Biochemist: The target is the NADH:ubiquinone oxidoreductase 30kDa subunit domain-containing protein from Methanocorpusculaceae.

Target sequence: MNMKIDPIQAADVQKTAGNMRTGGYRVVVITCTPADEGYYITYSFEKETDLRHYRIAVAEGTTIPSIGSSYGGAFVYENEIHDLYGFTFEGMSLDFGGTFIKTSVPYPFKKKEQPAPTVTIVKEEKK

Starting antibody Fv, numbered sequentially along each chain: VH: EVQLVESGGGLVQPGGSLRLSCAASGFTVDDYRMHWVRQAPGKGLEWVASISLDKGPISYADSVKGRFTISADTSKNTAYLQMNSLRAEDTAVYYCAREKDQAFDYWGQGTLVTVSS VL: DIQMTQSPSSLSASVGDRVTITCRASQSIFDYLAWYQQKPGKAPKLLIYSATKLQSGVPSRFSGSRSGTDFTLTISSLQPEDFATYYCQQSYDSPYTFGQGTKVEIK

Predicted structure:
Amino acid sequence: MNMKIDPIQAADVQKTAGNMRTGGYRVVVITCTPADEGYYITYSFEKETDLRHYRIAVAEGTTIPSIGSSYGGAFVYENEIHDLYGFTFEGMSLDFGGTFIKTSVPYPFKKKEQPAPTVTIVKEEKK
Amino acid sequence: EVQLVESGGGLVQPGGSLRLSCAASGFTVDDYRMHWVRQAPGKGLEWVASISLDKGPISYADSVKGRFTISADTSKNTAYLQMNSLRAEDTAVYYCAREKDQAFDYWGQGTLVTVSS
Amino acid sequence: DIQMTQSPSSLSASVGDRVTITCRASQSIFDYLAWYQQKPGKAPKLLIYSATKLQSGVPSRFSGSRSGTDFTLTISSLQPEDFATYYCQQSYDSPYTFGQGTKVEIK
């Protein structure tokens, strides 16, 4: 299945959500997936059979504007991502302060800084 | 078809004010993030400010915060840069630019601002 | 703020040479990187967006590549009209900073 994902800046997420709300789309899901340099957060919207996906690229510690002003139910996904990955969503409609998902450790899906076993890096050329 | 035309530059004394205009045609400024970028004589490019209408952010370079105000008038399809408390180091050619796909795909020809006592 | 460190600051090359300009970001910017060409007295012109994608109307001798926070603009066979200053710019986060520029002069 070919899925078109449109990259956007994190600063544009509220405008994007507002445009989707005005266009009659509902938010389907907000997902967070690891990337080589951080994480992707993908906002998926649907109107009838039309699916739209917008993605932000976030480094650890990024504060992300909440889309709660356009989609009141987004707090479910935003709190889940916070509890699992540690990202802060500013302006959430409901903020559970890290107690939304019960976990045995805080932020269990956050990338760990502990290195793999000793790594030898060989630079042949470069550039 | 896409065109950006800056105007309003000129010679001004330190502490003075100018208002730059960026008239757009071939697209609606409401649909794109608009930017001002400046270039001091013989120097590189410096981003100054951006505006994204309808719940979008407005942001400024630290060097101009509190002195410059970016705005837009959708009825005139024009972006503006109000520059107050001008300093000699603000002397530059000022470009407006449209952002598409996280890059500035169209630029105006620029307008020169000279701040000199 | 994200600093973009561009090298070299200037270079001289002959028509037909392969030219490489490097830009390094002070932190991850993913692929949110653009390259611009500016000729004297003119506005900048977009060459590459999203680190590697060629803007419409730009000759295919221009290409961009990325390795981590290191970005490269390559001109595969330098032409006389490529005399210009080249800038990288990150579009990941405000302020949207430019590199210092690389002036390309033809011998």
């Amino acid at each position: 299945m070919n899925m078109k994902i449109d990259p956007i800046q994190a600063a544009d997420v509220q405008k994007t959500a507002g445009n989707m709300r005005t266009g009659g789309y509902r938010v389907v899901v907000i997902t967070c997936t690891p990337a080589d340099e951080g994480y992707y957060i993908t906002y998926s919207f649907e109107k009838e059979t039309d699916l739209r996906h917008y993605r932000i690229a976030v480094a650890e510690g990024t504060t992300i504007p909440s889309i709660g002003s356009s989609y009141g139910g987004a707090f479910v996904y935003e709190n889940e991502i916070h509890d699992l990955y540690g990202f802060t969503f500013e302006g959430m409609s409901l903020d559970f302060g890290g107690t939304f998902i019960k976990t045995s450790v805080p932020y269990p899906f956050k990338k760990k800084e502990q290195p793999a076993p000793t790594v030898t890096i060989v630079k042949e050329e470069k550039k | 078809e896409v065109q950006l035309v800056e105007s309003g530059g000129g010679l001004v004394q330190p502490g003075g004010s100018l208002r730059l205009s960026c008239a757009a045609s071939g697209f609606t400024v409401d649909d794109y993030r608009m930017h001002w970028v400046r270039q001091a004589p013989g120097k590189g490019l410096e981003w100054v400010a951006s505006i994204s209408l309808d719940k979008g952010p407005i942001s400024y370079a630290d060097s101009v915060k509190g002195r410059f105000t970016i705005s837009a008038d959708t009825s005139k399809n024009t972006a503006y840069l109000q520059m107050n408390s001008l300093r000699a180091e603000d002397t530059a050619v000022y470009y407006c630019a449209r952002e598409k796909d996280q890059a500035f795909d169209y630029w105006g020809q620029g307008t020169l601002v000279t701040v000199s006592s | 703020d994200i600093q973009m460190t561009q090298s070299p600051s200037s270079l001289s090359a002959s028509v037909g040479d392969r030219v490489t300009i490097t830009c390094r970001a002070s932190q991850s910017i993913f692929d949110y990187l653009a390259w611009y060409q500016q000729k004297p007295g003119k506005a900048p012109k977009l060459l590459i967006y999203s680190a590697t994608k060629l803007q419409s109307g730009v000759p295919s001798r221009f290409s961009g590549s990325r390795s981590g926070t290191d970005f490269t603009l390559t001109i595969s066979s330098l032409q006389p009209e490529d005399f210009a200053t080249y800038y990288c710019q990150q579009s990941y986060d405000s302020p949207y900073t430019f590199g210092q520029g690389t002036k390309v002069e033809i011998k």

Structural biologist: All structures and binding changes here are computed rather than measured, with outcomes reflecting how a structure prediction model scores each variant's interface.

Biochemist: The first step replaces S to D at VH position 52, Y to K at VL position 32 and Y to W at VL position 92. What happens?

Structural biologist: Computed binding goes down sharply. In the starting design, our reference, VH S52 hydrogen-bonds to target K15, while the VL tyrosines lie against target A57 and bond to the target's backbone. The variant has no reliable pose, so I can't separate the replacements.

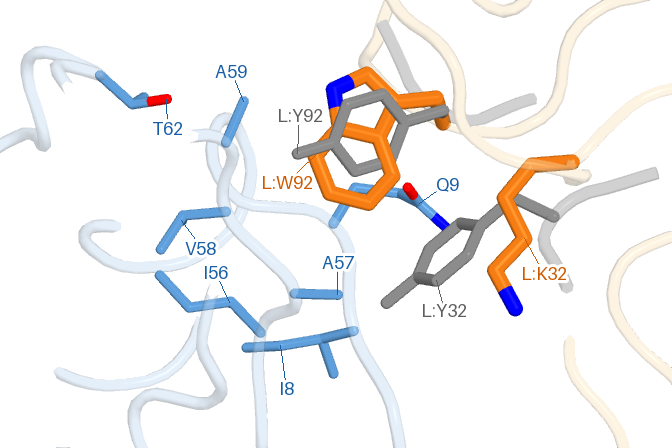
VL Y to W at position 92 and Y to K at position 32 near target I8, Q9 and A57, with old side chains gray, new ones orange and the target blue. Each close-up shows one of several predicted models, with close polar atoms joined by dashes; the text counts only contacts that most of the models share.

Biochemist: What about D to Y at VH position 30 and F to W at VL position 30?

Structural biologist: Predicted affinity is essentially unchanged, so the reference stays. VH position 30 loses its backbone hydrogen bond to target K15. VL W30 covers much the same patch as the phenylalanine, around target E37, G38 and A57, which apparently accommodates either ring.

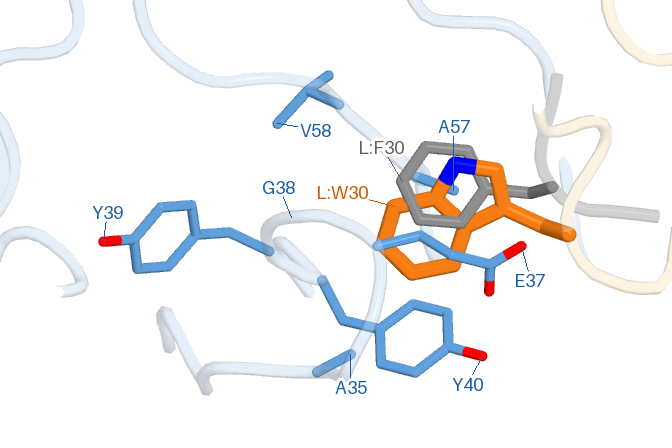
VL F to W at position 30, with target E37, G38, Y40 and A57.

Biochemist: And K to E at position 55 with P to A at position 57, both in VH?

Structural biologist: That is inferior by the score, and its placement is uncertain. P57 rests against target A11, which alanine may cover less well. K55 has no stable contact in this reference, so contacts don't explain its part.

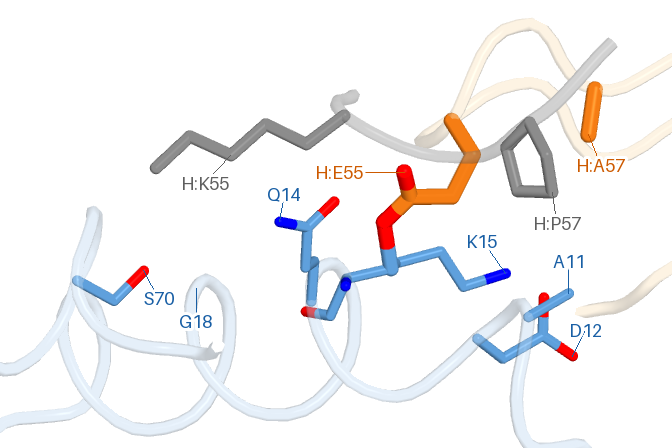
VH K to E at position 55 and P to A at position 57, with target A11, D12 and K15.

Biochemist: In VL, S to D at position 91 and Y to K at position 92?

Structural biologist: The variant is predicted to bind more weakly, without a trustworthy pose. S91's backbone bonds to target Q9, and Y92 engages target A57. Charged side chains may suit this uncharged patch poorly.

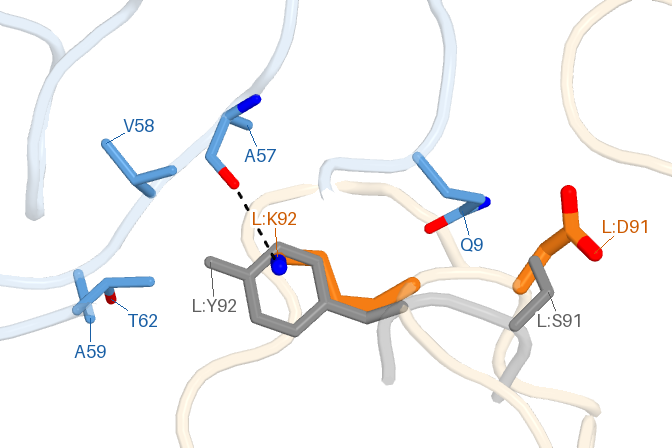
VL S to D at position 91 and Y to K at position 92, with target Q9 and A57.

Biochemist: Also in VL, I to Y at position 29 and Y to I at position 92?

Structural biologist: Predicted affinity is far lower, and no clear pose emerges. I29 only grazes target E37. Isoleucine at 92 cannot supply tyrosine's hydroxyl, though extra bulk at 29 could also be responsible.

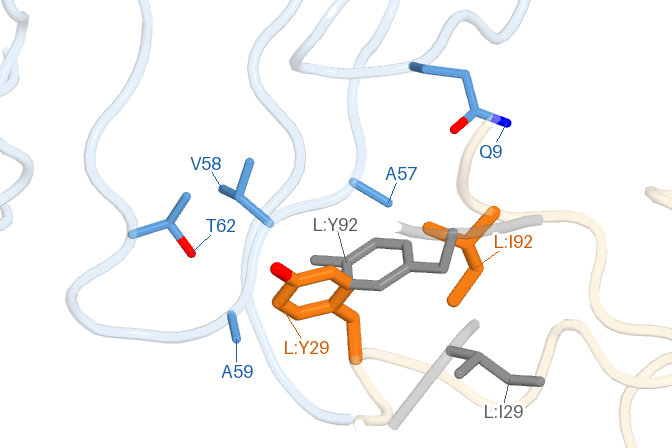
VL I to Y at position 29 and Y to I at position 92, with target Q9, A57 and V58.

Biochemist: Next is P to V at VH position 57 with D to N at VL position 93.

Structural biologist: Computed binding goes up, making this the reference. VH V57 lies against target D12, where proline met A11. VL N93 contacts target Q9, which aspartate did not hold. VH K55 also gains a salt bridge to target D6, although VH D54 now sits near that same acid. The gain may partly reflect this repositioning.

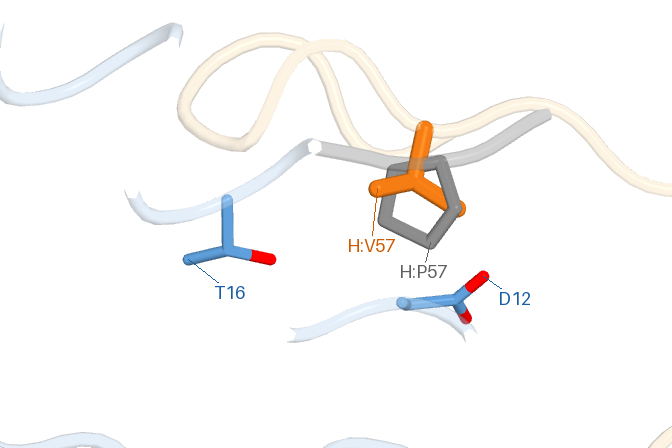
VH P to V at position 57, with target D12 and T16 and the old binder overlaid on the new pose.

Biochemist: How about L to T at position 53 and D to W at position 54, in VH?

Structural biologist: Much inferior by the score, with no dependable pose. L53 brushes target N19, and D54's backbone bonds to it. Tryptophan removes an acid near target D6 but may be too bulky here.

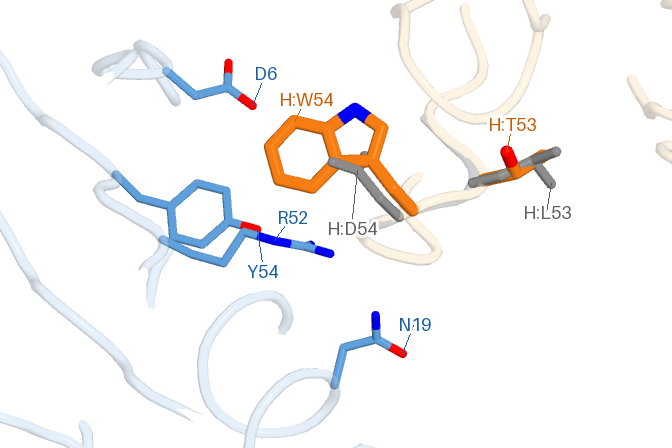
VH L to T at position 53 and D to W at position 54, overlaid on the earlier pose near target D6, N19 and Y54.

Biochemist: Y to P at VH position 32 and F to D at VL position 30?

Structural biologist: Computed binding goes down steeply, and the pose becomes doubtful. VL F30 covers target A35, E37, G38, A57 and V58, so aspartate would swap a broad nonpolar contact for charge beside an acid. VH Y32 has no lasting contact, but proline could distort its loop.

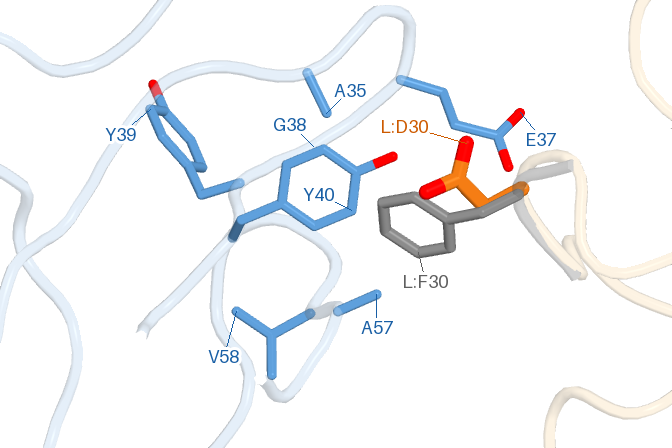
VL F to D at position 30, overlaid on the earlier pose near target E37, G38 and A57.

Biochemist: V to I at VH position 29 and Y to F at VL position 32?

Structural biologist: Predicted affinity is lower. Neither residue at VH position 29 holds the target, and both VL rings meet target A57. A backbone bond to target N19 shifts from VH D54 to K55, but the contacts offer no clear explanation.

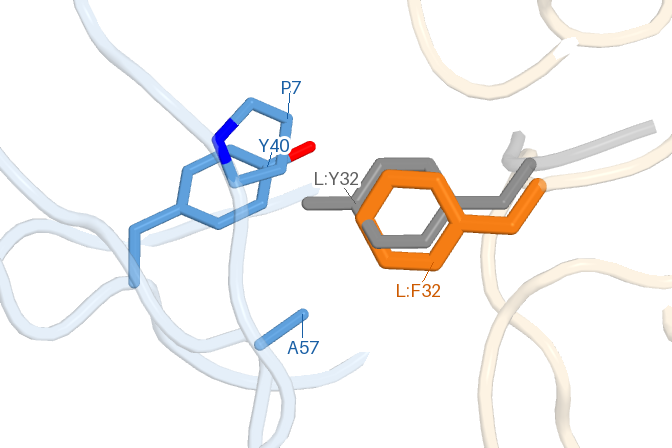
VL Y to F at position 32, with target P7, Y40 and A57.

Biochemist: Now K to E at VH position 100 and S to T at VL position 94.

Structural biologist: This variant is predicted to bind more tightly and becomes the reference. VH E100 forms a salt bridge with target K4, where lysine offered a like charge and no stable contact. VL T94 keeps serine's hydrogen bonds to target Q9 and adds packing, plausibly through its methyl group, although VL Y96 loses its bond there. Either replacement could carry the gain.

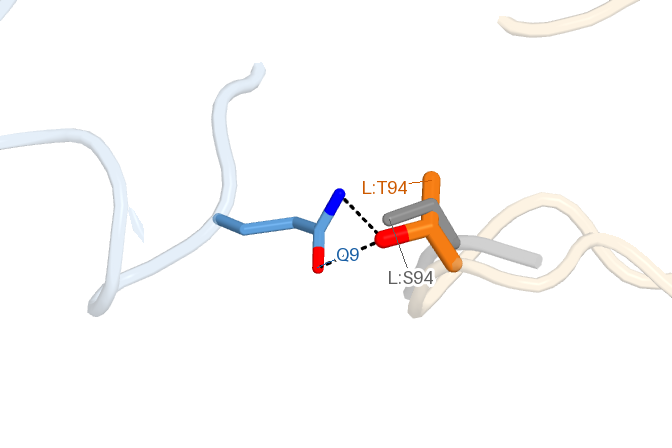
VL S to T at position 94, with target Q9.

Biochemist: What of K to F at VH position 55, Q to N at VH position 102 and Y to L at VL position 92?

Structural biologist: Predicted affinity is much lower, with no convincing pose. VH K55 pairs with target D6 and lies along I8, T16 and Y54; phenylalanine cannot make that salt bridge. VH Q102's contact with target P7 and VL Y92's bond to target A57 are also at stake.

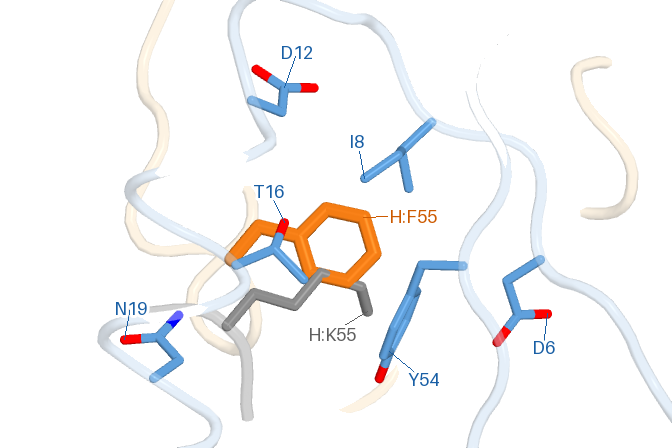
VH K to F at position 55, with target D6, I8, T16 and Y54.

Biochemist: Q to D at VH position 102 and N to T at VL position 93?

Structural biologist: It is predicted to bind far more weakly and cannot be placed reliably. VH Q102 leans on target P7, which a shorter, charged side chain may suit poorly. VL N93 only skims target Q9.

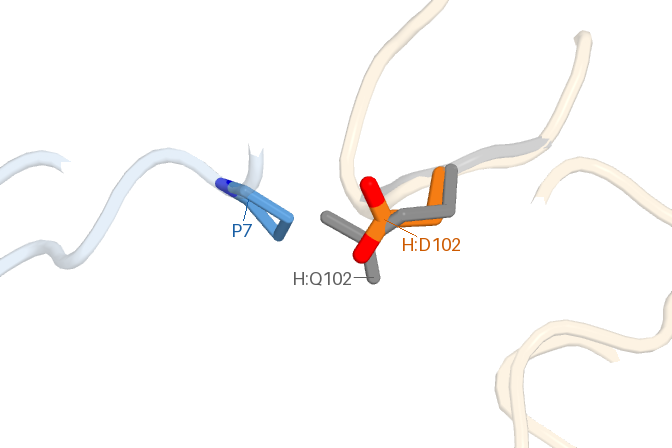
VH Q to D at position 102, overlaid on the earlier pose beside target P7.

Biochemist: G to A at VH position 56 and N to S at VL position 93?

Structural biologist: Computed binding goes down. Before and after, VH position 56 lightly touches target K15 and N19, and VL position 93 grazes target Q9. Contacts don't explain it, though the loop may need glycine's flexibility.

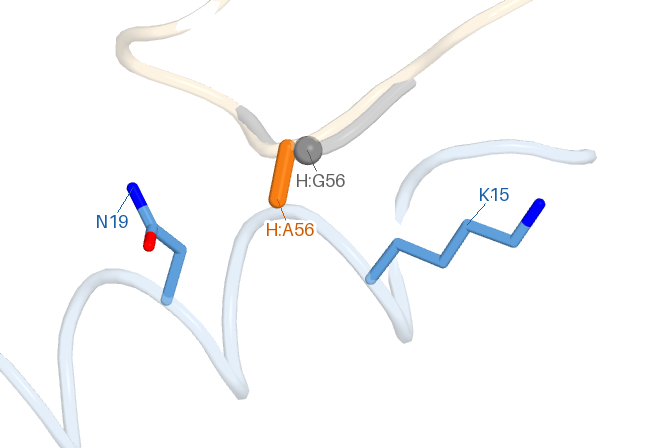
VH G to A at position 56, with target K15 and N19.

Biochemist: D to V at VH position 54 and S to K at VL position 28?

Structural biologist: This is markedly inferior by the score, and its pose is unresolved. VH D54's backbone bonds to target N19, and branched valine might strain that loop. VL S28 hydrogen-bonds to target E37; lysine could in principle pair with that acid, but the combination brings no benefit.

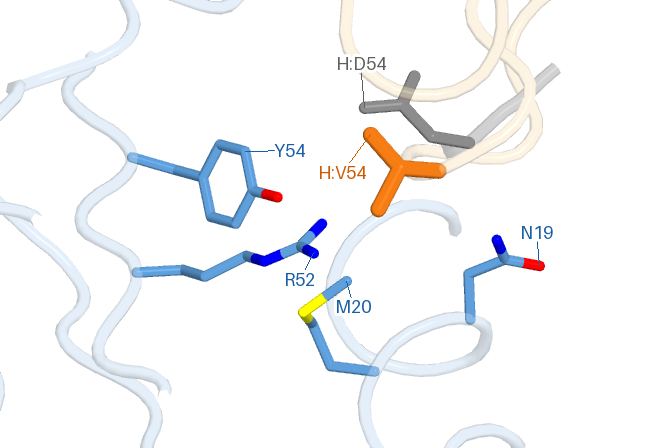
VH D to V at position 54, with target N19, R52 and Y54.

Biochemist: Then R to S at VH position 33, D to S at VH position 54 and S to L at VL position 28?

Structural biologist: Predicted affinity is higher, and these join the reference. VH S54 keeps the backbone bond to target N19 without an acid near target D6, plausibly easing repulsion. VH position 33 gives up its bonds to target D6 and P7, while VH K55 gains bonds to target P7 and T16. VL L28 trades a hydrogen bond for packing against target E37, from which VL F30 withdraws. No replacement earns the credit alone.

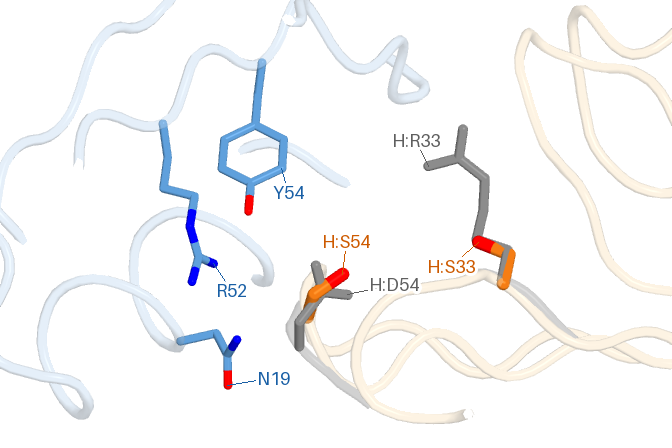
VH D to S at position 54 and R to S at position 33, with target N19, R52 and Y54 and the old binder overlaid on the new pose.

Biochemist: And in VH, V to S at position 57 with D to N at position 101?

Structural biologist: Computed binding goes down substantially. Position 57 loses its packing against target D12 and merely brushes K15, while N101 forfeits aspartate's salt bridge to target K4. Backbone bonds around target N19 and T16 also rearrange. Both direct losses probably contribute.

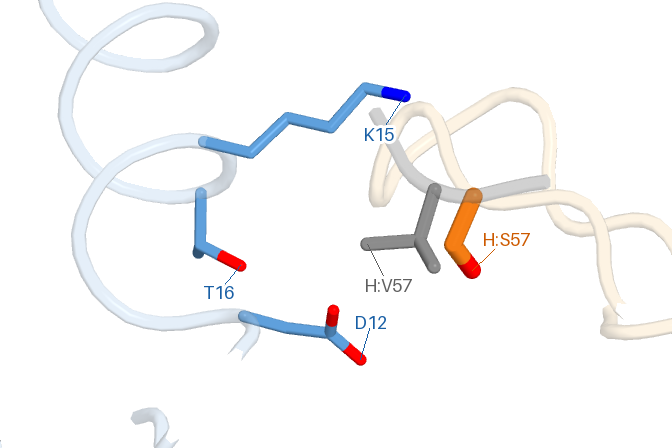
VH V to S at position 57, with target D12, K15 and T16.

Biochemist: Which design is best overall?

Structural biologist: The current reference, far superior to the start by the score, with a confidently predicted interface. It carries VH S33, S54, V57 and E100, and VL L28, N93 and T94.

Its sequence: VH: EVQLVESGGGLVQPGGSLRLSCAASGFTVDDYSMHWVRQAPGKGLEWVASISLSKGVISYADSVKGRFTISADTSKNTAYLQMNSLRAEDTAVYYCAREEDQAFDYWGQGTLVTVSS VL: DIQMTQSPSSLSASVGDRVTITCRASQLIFDYLAWYQQKPGKAPKLLIYSATKLQSGVPSRFSGSRSGTDFTLTISSLQPEDFATYYCQQSYNTPYTFGQGTKVEIK

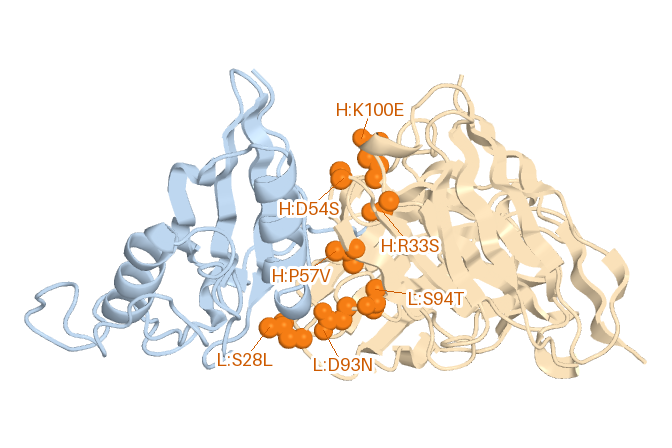
The whole final complex, with the target pale blue, the binder pale orange and side chains that differ from the start as orange spheres.

Biochemist: What does this target want from a binder?

Structural biologist: The predictions favor acids at VH positions 100 and 101 facing target K4, and VH Q102 against target P7. In CDR-H2 they favor small, neutral S54 near target N19, long K55 beside target D6 and I8, glycine at 56 and valine against target D12.

In VL they favor an aromatic ring at 30, tyrosines at 32 and 92 around target A57, N93 and T94 at target Q9, and L28 and R66 at target E37.

They disfavor bulky or branched residues at VH position 54, an acid at VL position 30, neutralizing VH D101, and replacing VH K55, VH Q102 or VL Y92. Because every step combines replacements, each preference remains an inference.